Nanobody substitutions against a DUF4325 domain-containing protein

The surface that the nanobody covered on its target, a DUF4325 domain-containing protein, took in a glycine-rich loop, an acidic loop ending in proline, and the helix that followed it. All structures and binding effects described here were predicted by computation, and none was measured in a laboratory.

Target sequence: MTTINVANDFSKWPAGRYRGDGPYSGEVFRDDVLVPALARAEIVEVQLDGARGYGSSFLEEAFGGLARLGKYTRQQLKERLKIVSLEDPSLPAEILFYIEKH

Starting nanobody, numbered sequentially along the chain rather than by an antibody scheme: AVQLQASGGGFVQPGGSLRLSCAASGFTFSIDRMGWFRQAPGKEREFVSAIKWSEGIAYYADSVKGRFTISRDNSKNTVYLQMNSLRAEDTATYYCAAIEKIEGDGPYFKFYWGQGTQVTVSS

Folding the sequences together gives this model.
């Protein structure tokens, strides 16, 4: 298992959908952080606490976009991603919704 | 200050229905989403349902899908939880929650808890 701490390892201010929106966007997080982590570890824990929060565009592109890439099935993503969010305990359910909606 | 007032709890037999309400006030900025959590004695608080305020998109925990329906009334800043086909396992204190989207230097989201309302499902 490997752990990604978004606030410490990526940004305290994740925002935007596409790479063109900024360096801490959902597309950047998906392609540069999530995909490499899933390639090297069976379980990837994503710790969401400590950032200023997460908008729908960031989350949908990072996690819904991950499902759309087709590298992993929805079931694989549900089993291999562990979302931790104590500050906002509604985030794991929102993320699962985006993964399943693709 | 943000205030969340939940109501509508009570005692009901298995298979019965209840409707919870939660009225919100005191936000300086817009509501991003509202939802419900529950906590049974000796257990951790668990997610039940949430609704994105502007889009009206709803999400549910697997344990309540098909039995519970979340809805909102934007004019009253109120969220509702219609609970059907209630089971003993649904017995808990139900808490309303809201997330405010704070505009400024970048995205900032603040989570608020309401007071609980008791739901008891027993014969």
């Amino acid at each position: 298992m490997t752990t990604i701490n978004v606030a410490n390892d990526f940004s305290k201010w994740p925002a935007g959908r596409y790479r063109g929106d900024g360096p801490y966007s959902g597309e950047v997080f998906r392609d540069d952080v999530l995909v490499p982590a899933l390639a090297r570890a069976e379980i990837v824990e994503v710790q969401l606490d400590g950032a200023r929060g997460y908008g729908s565009s960031f989350l949908e592109e990072a996690f819904g976009g991950l499902a759309r890439l087709g590298k992993y099935t929805r079931q694989q993503l549900k089993e291999r991603l562990k979302i931790v969010s104590l500050e906002d305990p509604s985030l794991p359910a929102e993320i699962l919704f985006y993964i399943e909606k693709h | 200050a943000v205030q969340l007032q939940a109501s509508g709890g009570g005692f009901v037999q298995p298979g019965g229905s209840l409707r919870l309400s939660c009225a919100a006030s005191g936000f300086t900025f817009s509501i991003d989403r509202m939802g419900w959590f529950r906590q049974a004695p000796g257990k951790e608080r668990e997610f039940v349902s949430a609704i994105k305020w502007s889009e009206g998109i709803a999400y549910y925990a697997d344990s309540v899908k098909g039995r519970f329906t979340i809805s909102r009334d934007n004019s009253k800043n109120t969220v509702y939880l219609q609970m059907n086909s209630l089971r003993a396992e649904d017995t808990a204190t139900y808490y309303c929650a809201a997330i405010e989207k704070i505009e400024g230097d970048g995205p900032y989201f603040k989570f608020y808890w309401g007071q609980g309302t008791q739901v008891t499902v027993s014969s």

The first variant combined K52V and Y59S in CDR2. Binder K52 had formed a salt bridge with target E94 and a hydrogen bond to S56, while Y59 lay against target E94 and F97. The variant was dropped, being predicted to bind far worse than the starting design. No reliable bound arrangement emerged. Losing both a charge pair and an aromatic surface was the likely cause, and the starting sequence remained the working design.

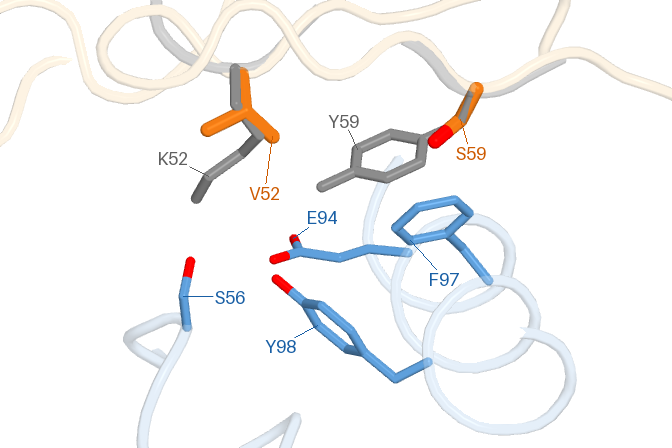
K52V and Y59S overlaid on the earlier pose, with old side chains gray, new ones orange, and target S56, E94, F97 and Y98 blue. Only one of the repeated predictions is pictured each time, with dashes for its possible hydrogen bonds; the description keeps to bonds found in a majority of the models.

P107K and Y108H changed CDR3, where P107 had grazed target R52 and Y108 had rested on it. The pair was predicted to be roughly affinity-neutral and was not kept. Both new residues reproduced the old contacts, suggesting that a smaller ring could serve at position 108.

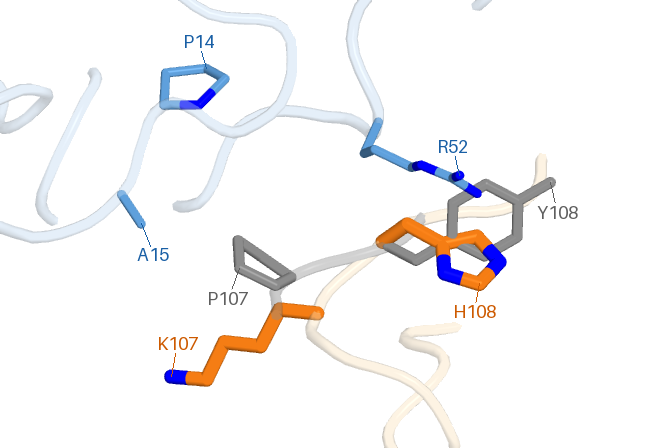
P107K and Y108H with target P14, A15 and R52.

R33F came with F109N. In CDR1, R33 had made salt bridges with target D88 and E94 and a hydrogen bond to S90. In CDR3, F109 had covered target G53, Y54 and G55 and bonded backbone to backbone with target R52. Carrying both substitutions, the nanobody was expected to be a far weaker binder than the working design. It could not be placed with confidence, plausibly because phenylalanine cannot pair with acids, though F109N may have contributed.

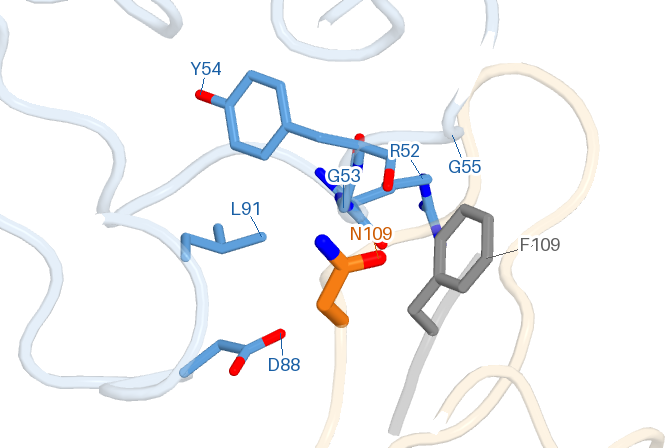
F109N overlaid on the earlier pose, with target R52, G53, Y54 and G55.

R33K and K101R altered the same link to target D88, S90 and E94, along with a CDR3 lysine that had no stable target contact. The modelled interaction gained strength, and this variant became the working design. K33 preserved the salt bridges and hydrogen bond, while R101 found no steady partner. Binder K52 now packed against target E94, and binder I99 against D88. The smaller cation may have let its neighbors settle closer, but neither substitution was tested alone.

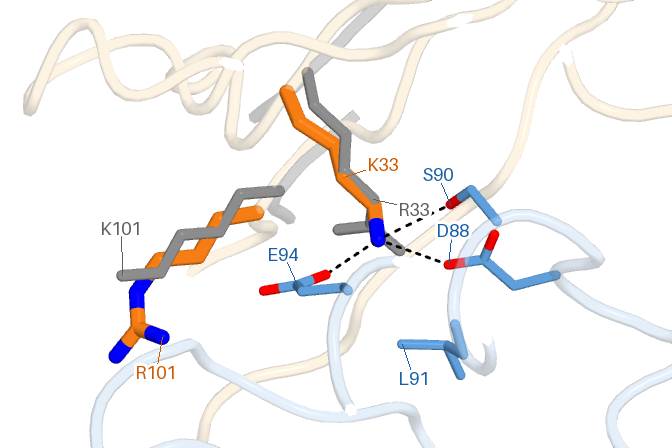
R33K and K101R with target D88, S90, L91 and E94.

K33R and F109Y replaced the lysine bridging target D88 and E94 and the ring lying on target G53 and Y54. The variant brought no real predicted gain or loss and was set aside. Both new residues kept the old contacts, although the recently gained packing by binder K52 and I99 disappeared. Arginine thus seemed tolerable at position 33, at least alongside Y109.

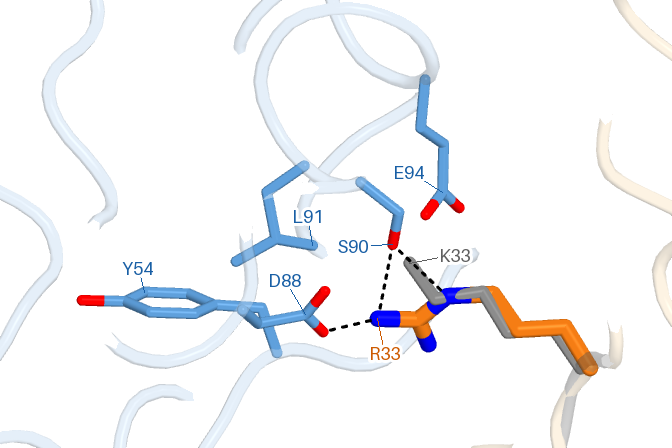
K33R with target Y54, D88, S90 and E94.

K33F was paired with Y59I. Binder K33 had held the two target acids, and Y59 had lain along target A93, E94 and F97, hydrogen-bonding to E94. The prediction was strongly affinity-reducing. No dependable pose was found, perhaps because two hydrophobic replacements left the acids short of polar partners.

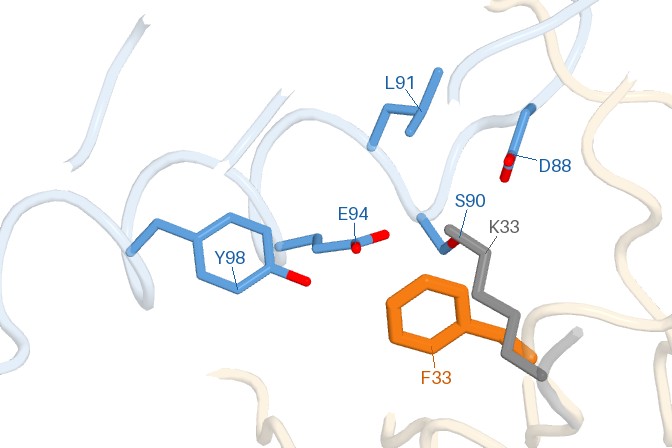
K33F overlaid on the earlier pose, with target D88, S90, E94 and Y98.

K52S and Y108W changed a salt-bridge partner of target E94 and the ring resting on target R52. With them, the nanobody was predicted to be a far weaker binder than the working design. Its position on the target became uncertain. Serine could not replace the lost charge, a likely cost, and the effect of the bulkier tryptophan could not be separated from it.

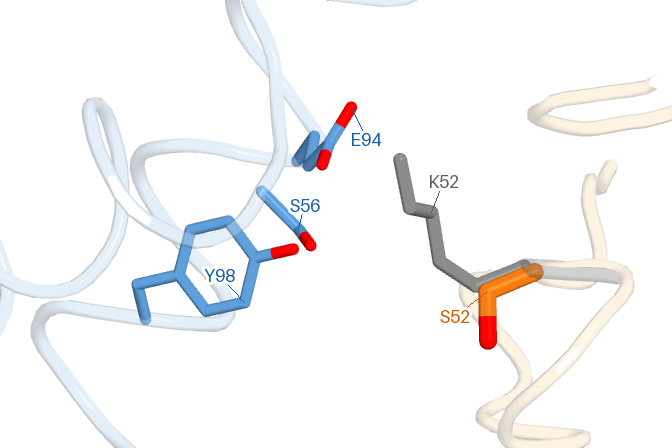
K52S overlaid on the earlier pose, with target S56, E94 and Y98.

K33R and Y108G acted on the bridge between target D88 and E94 and on the tyrosine against target R52. The computed interaction lost much of its strength. R33 reached target D88 and S90 but missed E94, G108 made a backbone hydrogen bond with target R52, and packing by binder K52 and I99 lapsed. Since R33 had been tolerated earlier, swapping a ring for flexible glycine was the likelier problem.

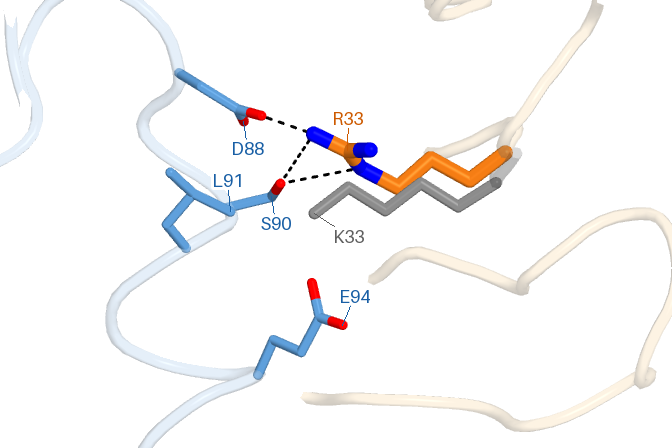
K33R with target D88, S90, L91 and E94.

K33P and F109M replaced the lysine at the target acids and the ring over target G53 and Y54. This variant was discarded, with far worse predicted binding. It yielded no trustworthy complex. Proline removed the charge and may have distorted CDR1, so little could be learned about methionine at position 109.

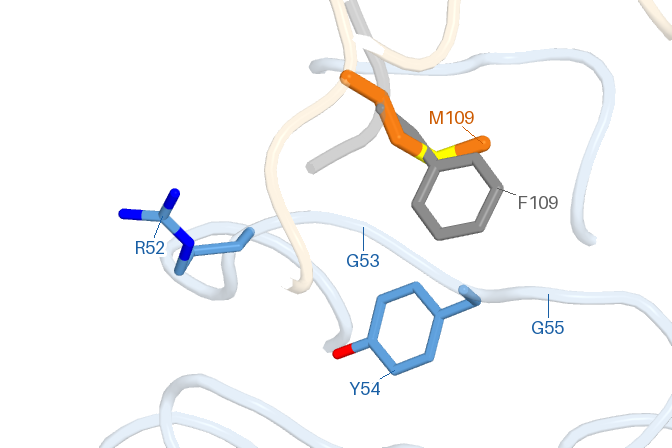
F109M overlaid on the earlier pose, with target R52, G53, Y54 and G55.

K33R and F109A revisited those contacts with the acids and the glycine-rich loop. The pair was computed to be strongly affinity-reducing. R33 kept its salt bridges but lost the bond to target S90, while A109 left the loop and touched target D88. Binder F47 gained contact with target P89, but binder F37, I99 and F111 each lost packing. The roughly neutral K33R and F109Y variant differed only at position 109, which pointed to alanine, probably too small to hold CDR3 against the loop.

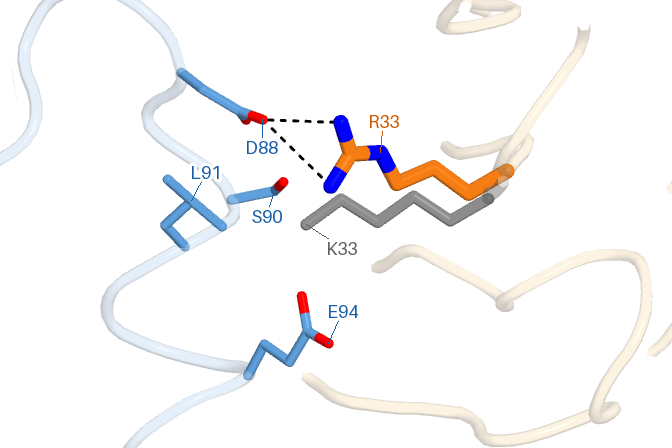
K33R with target D88, S90, L91 and E94.

K52R came with F109L. Binder K52 had paired with target E94, and F109 had covered target G53 and Y54 while bonding to the backbone of target R52. Carrying these, the nanobody was expected to be a stronger binder, and it became the working design. Binder R52 kept the salt bridge, lay across target G55 and S56, and hydrogen-bonded to the Y54 backbone. L109 only brushed the target, and binder Y59 gained contacts with target S90. Arginine's broad charged group probably helped by tying helix to loop, although binder D32 came near the like-charged target D88 and neither substitution was isolated.

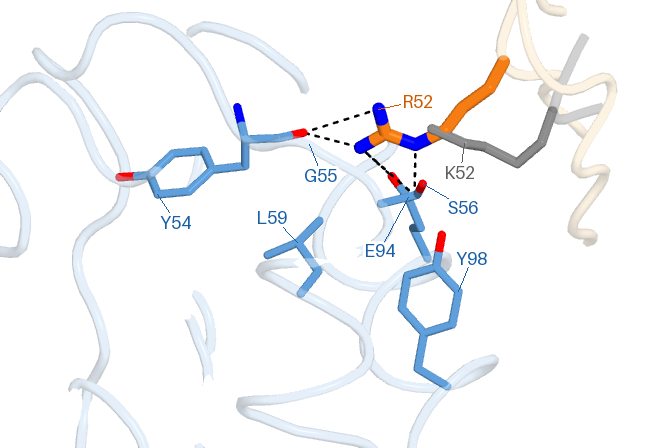
K52R with target Y54, G55, S56 and E94.

G56K and F111W changed a CDR2 glycine with no lasting target contact and a CDR3 ring resting on target P89. The modelled interaction lost strength against the working design. K56 found no partner, whereas W111 packed against target D88 and P89 and hydrogen-bonded to the E87 backbone. Binder Y108, however, came away from target A51 and R52, so the larger ring may have gained its contacts by displacing another part of CDR3.

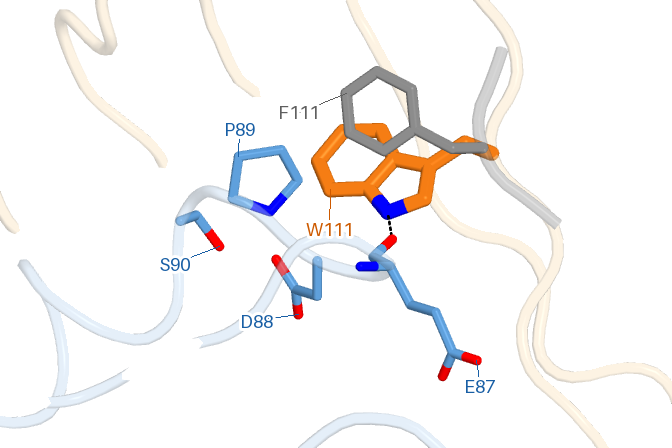
F111W with target E87, D88, P89 and S90.

F29M and A58Y involved a CDR1 residue without steady target contact and a CDR2 residue that grazed target F97. The variant was predicted to bind worse and was dropped. The new residues touched no more than the old ones, and binder Y108 added contact with target G50. These contacts did not explain the loss.

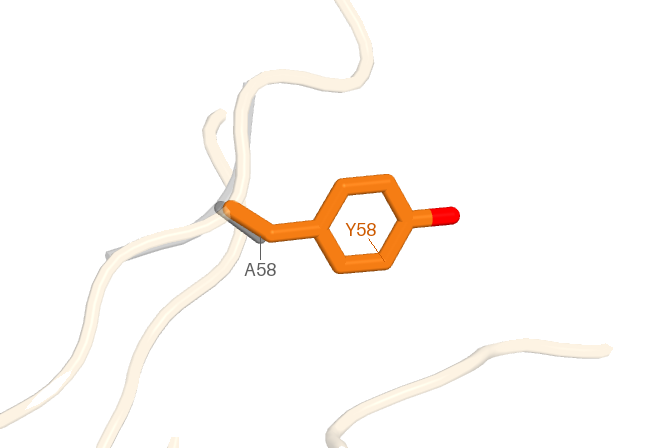
A58Y, with no target residue near enough to be drawn.

R52H and L109S replaced the binder arginine spanning target E94 and the glycine-rich loop, and the leucine brushing target R52, G53 and E87. The predicted effect was strongly affinity-reducing. H52 hydrogen-bonded to target E94 and Y98 but made neither the salt bridge nor the loop contacts, and S109 just reached target G53. A shorter, mostly neutral histidine probably could not do arginine's job, and the small serine may have added to the cost.

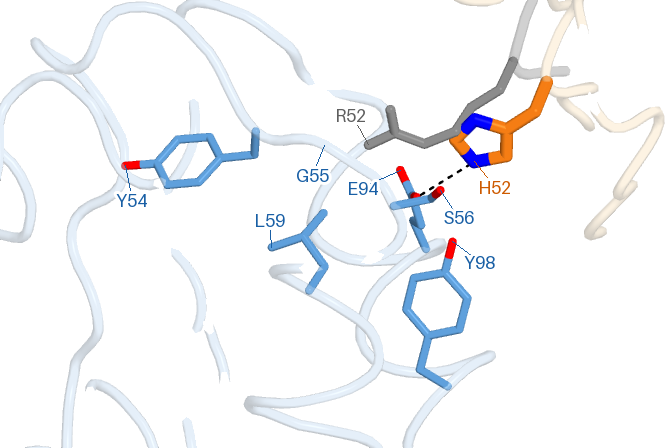
R52H with target Y54, G55, S56, E94 and Y98.

K33R and R52I changed both binder cations at target E94, the first of which also held D88 and S90, and the second the glycine-rich loop. With this pair, the nanobody was modelled as a far weaker binder than the working design. R33 retained only the E94 salt bridge, and I52 made glancing contact with target S56, E94 and Y98. A branched hydrocarbon seemed poorly suited to this polar site.

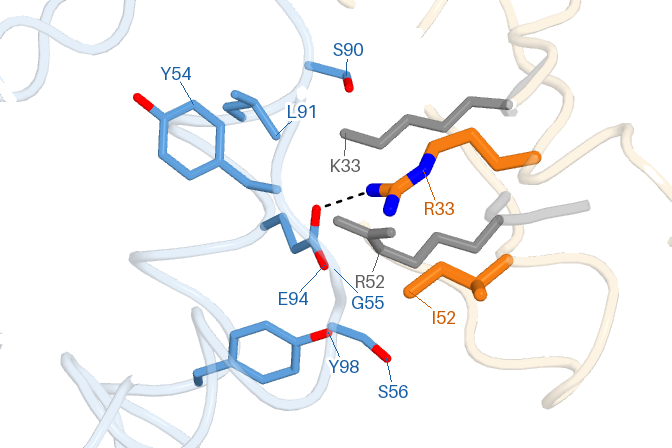
K33R and R52I with target Y54, S56, S90, E94 and Y98.

K33R and R52K returned those same partners of the acids and the loop to their starting identities. The predicted interaction lost a great deal of strength against the working design. The nanobody shifted on the target, and R33 missed target E94. Binder K52 reached target E94 and S56 but not Y54 or G55, and binder Y59 let go of target S90. As the charges were unchanged, side-chain reach and shape probably mattered too.

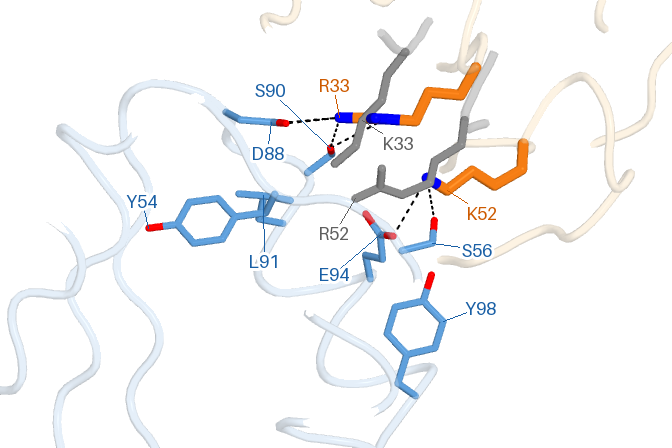
K33R and R52K with target Y54, S56, D88, S90 and E94.

K33S and I57F replaced the lysine engaging target D88, S90 and E94 and a CDR2 isoleucine lightly touching target S56, F97 and Y98. The variant was rejected, with binding computed to be far worse. No convincing pose resulted, as with the other uncharged residues at position 33. That made the lost charge the likelier cause, without clearing I57F.

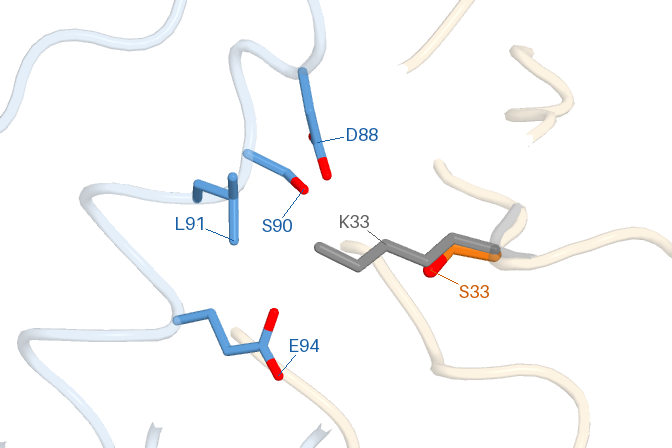
K33S overlaid on the earlier pose, with target D88, S90, L91 and E94.

D105M and L109H both fell in CDR3, where D105 had no stable target contact and L109 skimmed target R52, G53 and E87. The pair was predicted to be affinity-enhancing and was carried forward. H109 packed against target G53 and restored the backbone-to-backbone bond with target R52, which also bonded to the backbones of binder M105 and G106. Binder D32 no longer crowded target D88, although binder R101 lost a hydrogen bond and binder R52 some packing. CDR3 probably sat better around the target arginine, but the credit could not be divided between the substitutions.

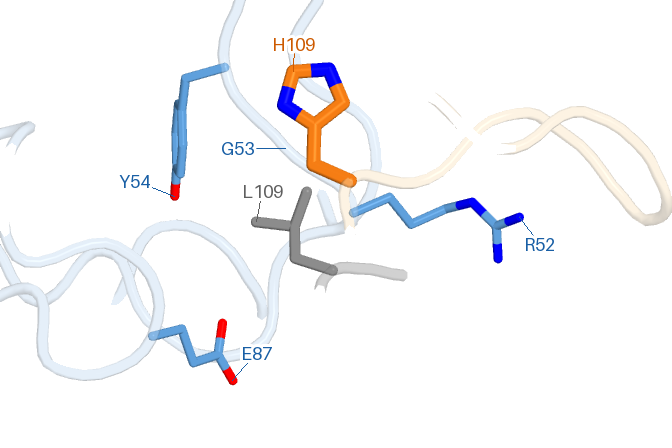
L109H with target R52, G53, Y54 and E87.

This was the best design overall, with a confidently modelled interface and predicted binding far better than at the start. It differed from the starting nanobody by R33K, K52R, K101R, D105M and F109H.

Final sequence: AVQLQASGGGFVQPGGSLRLSCAASGFTFSIDKMGWFRQAPGKEREFVSAIRWSEGIAYYADSVKGRFTISRDNSKNTVYLQMNSLRAEDTATYYCAAIERIEGMGPYHKFYWGQGTQVTVSS

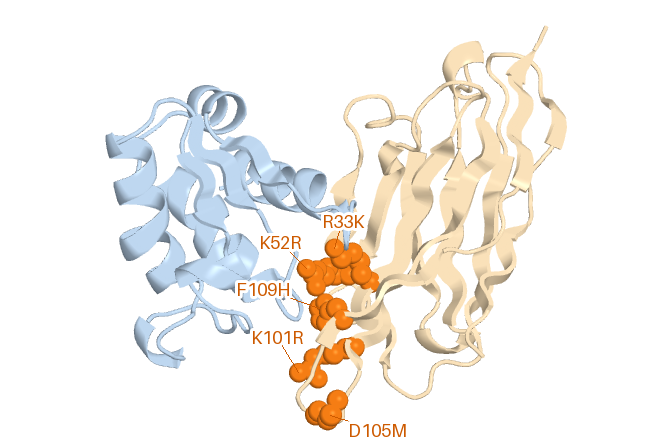
The whole final complex, with the target pale blue, the binder pale orange, and side chains that differ from the start as orange spheres.

The predictions favored two binder cations at the target's acidic patch: lysine at position 33, reaching D88, S90 and E94, and arginine at 52, linking E94 to the glycine-rich loop. Around them, binder Y59 lay along the target helix, while the unvaried framework aromatics F37, F47 and W113 covered target P89, S90 and A93. In CDR3, the favored arrangement had a ring at 108 against target R52, histidine at 109 over target G53, backbone hydrogen bonds around that target arginine, and phenylalanine at 111 on target D88 and P89.

The predictions argued against uncharged residues at binder positions 33 and 52, very small ones at 108 and 109, and, less firmly, extra bulk at 111. Because substitutions always came in pairs, these preferences rested mostly on recurring patterns rather than isolated tests.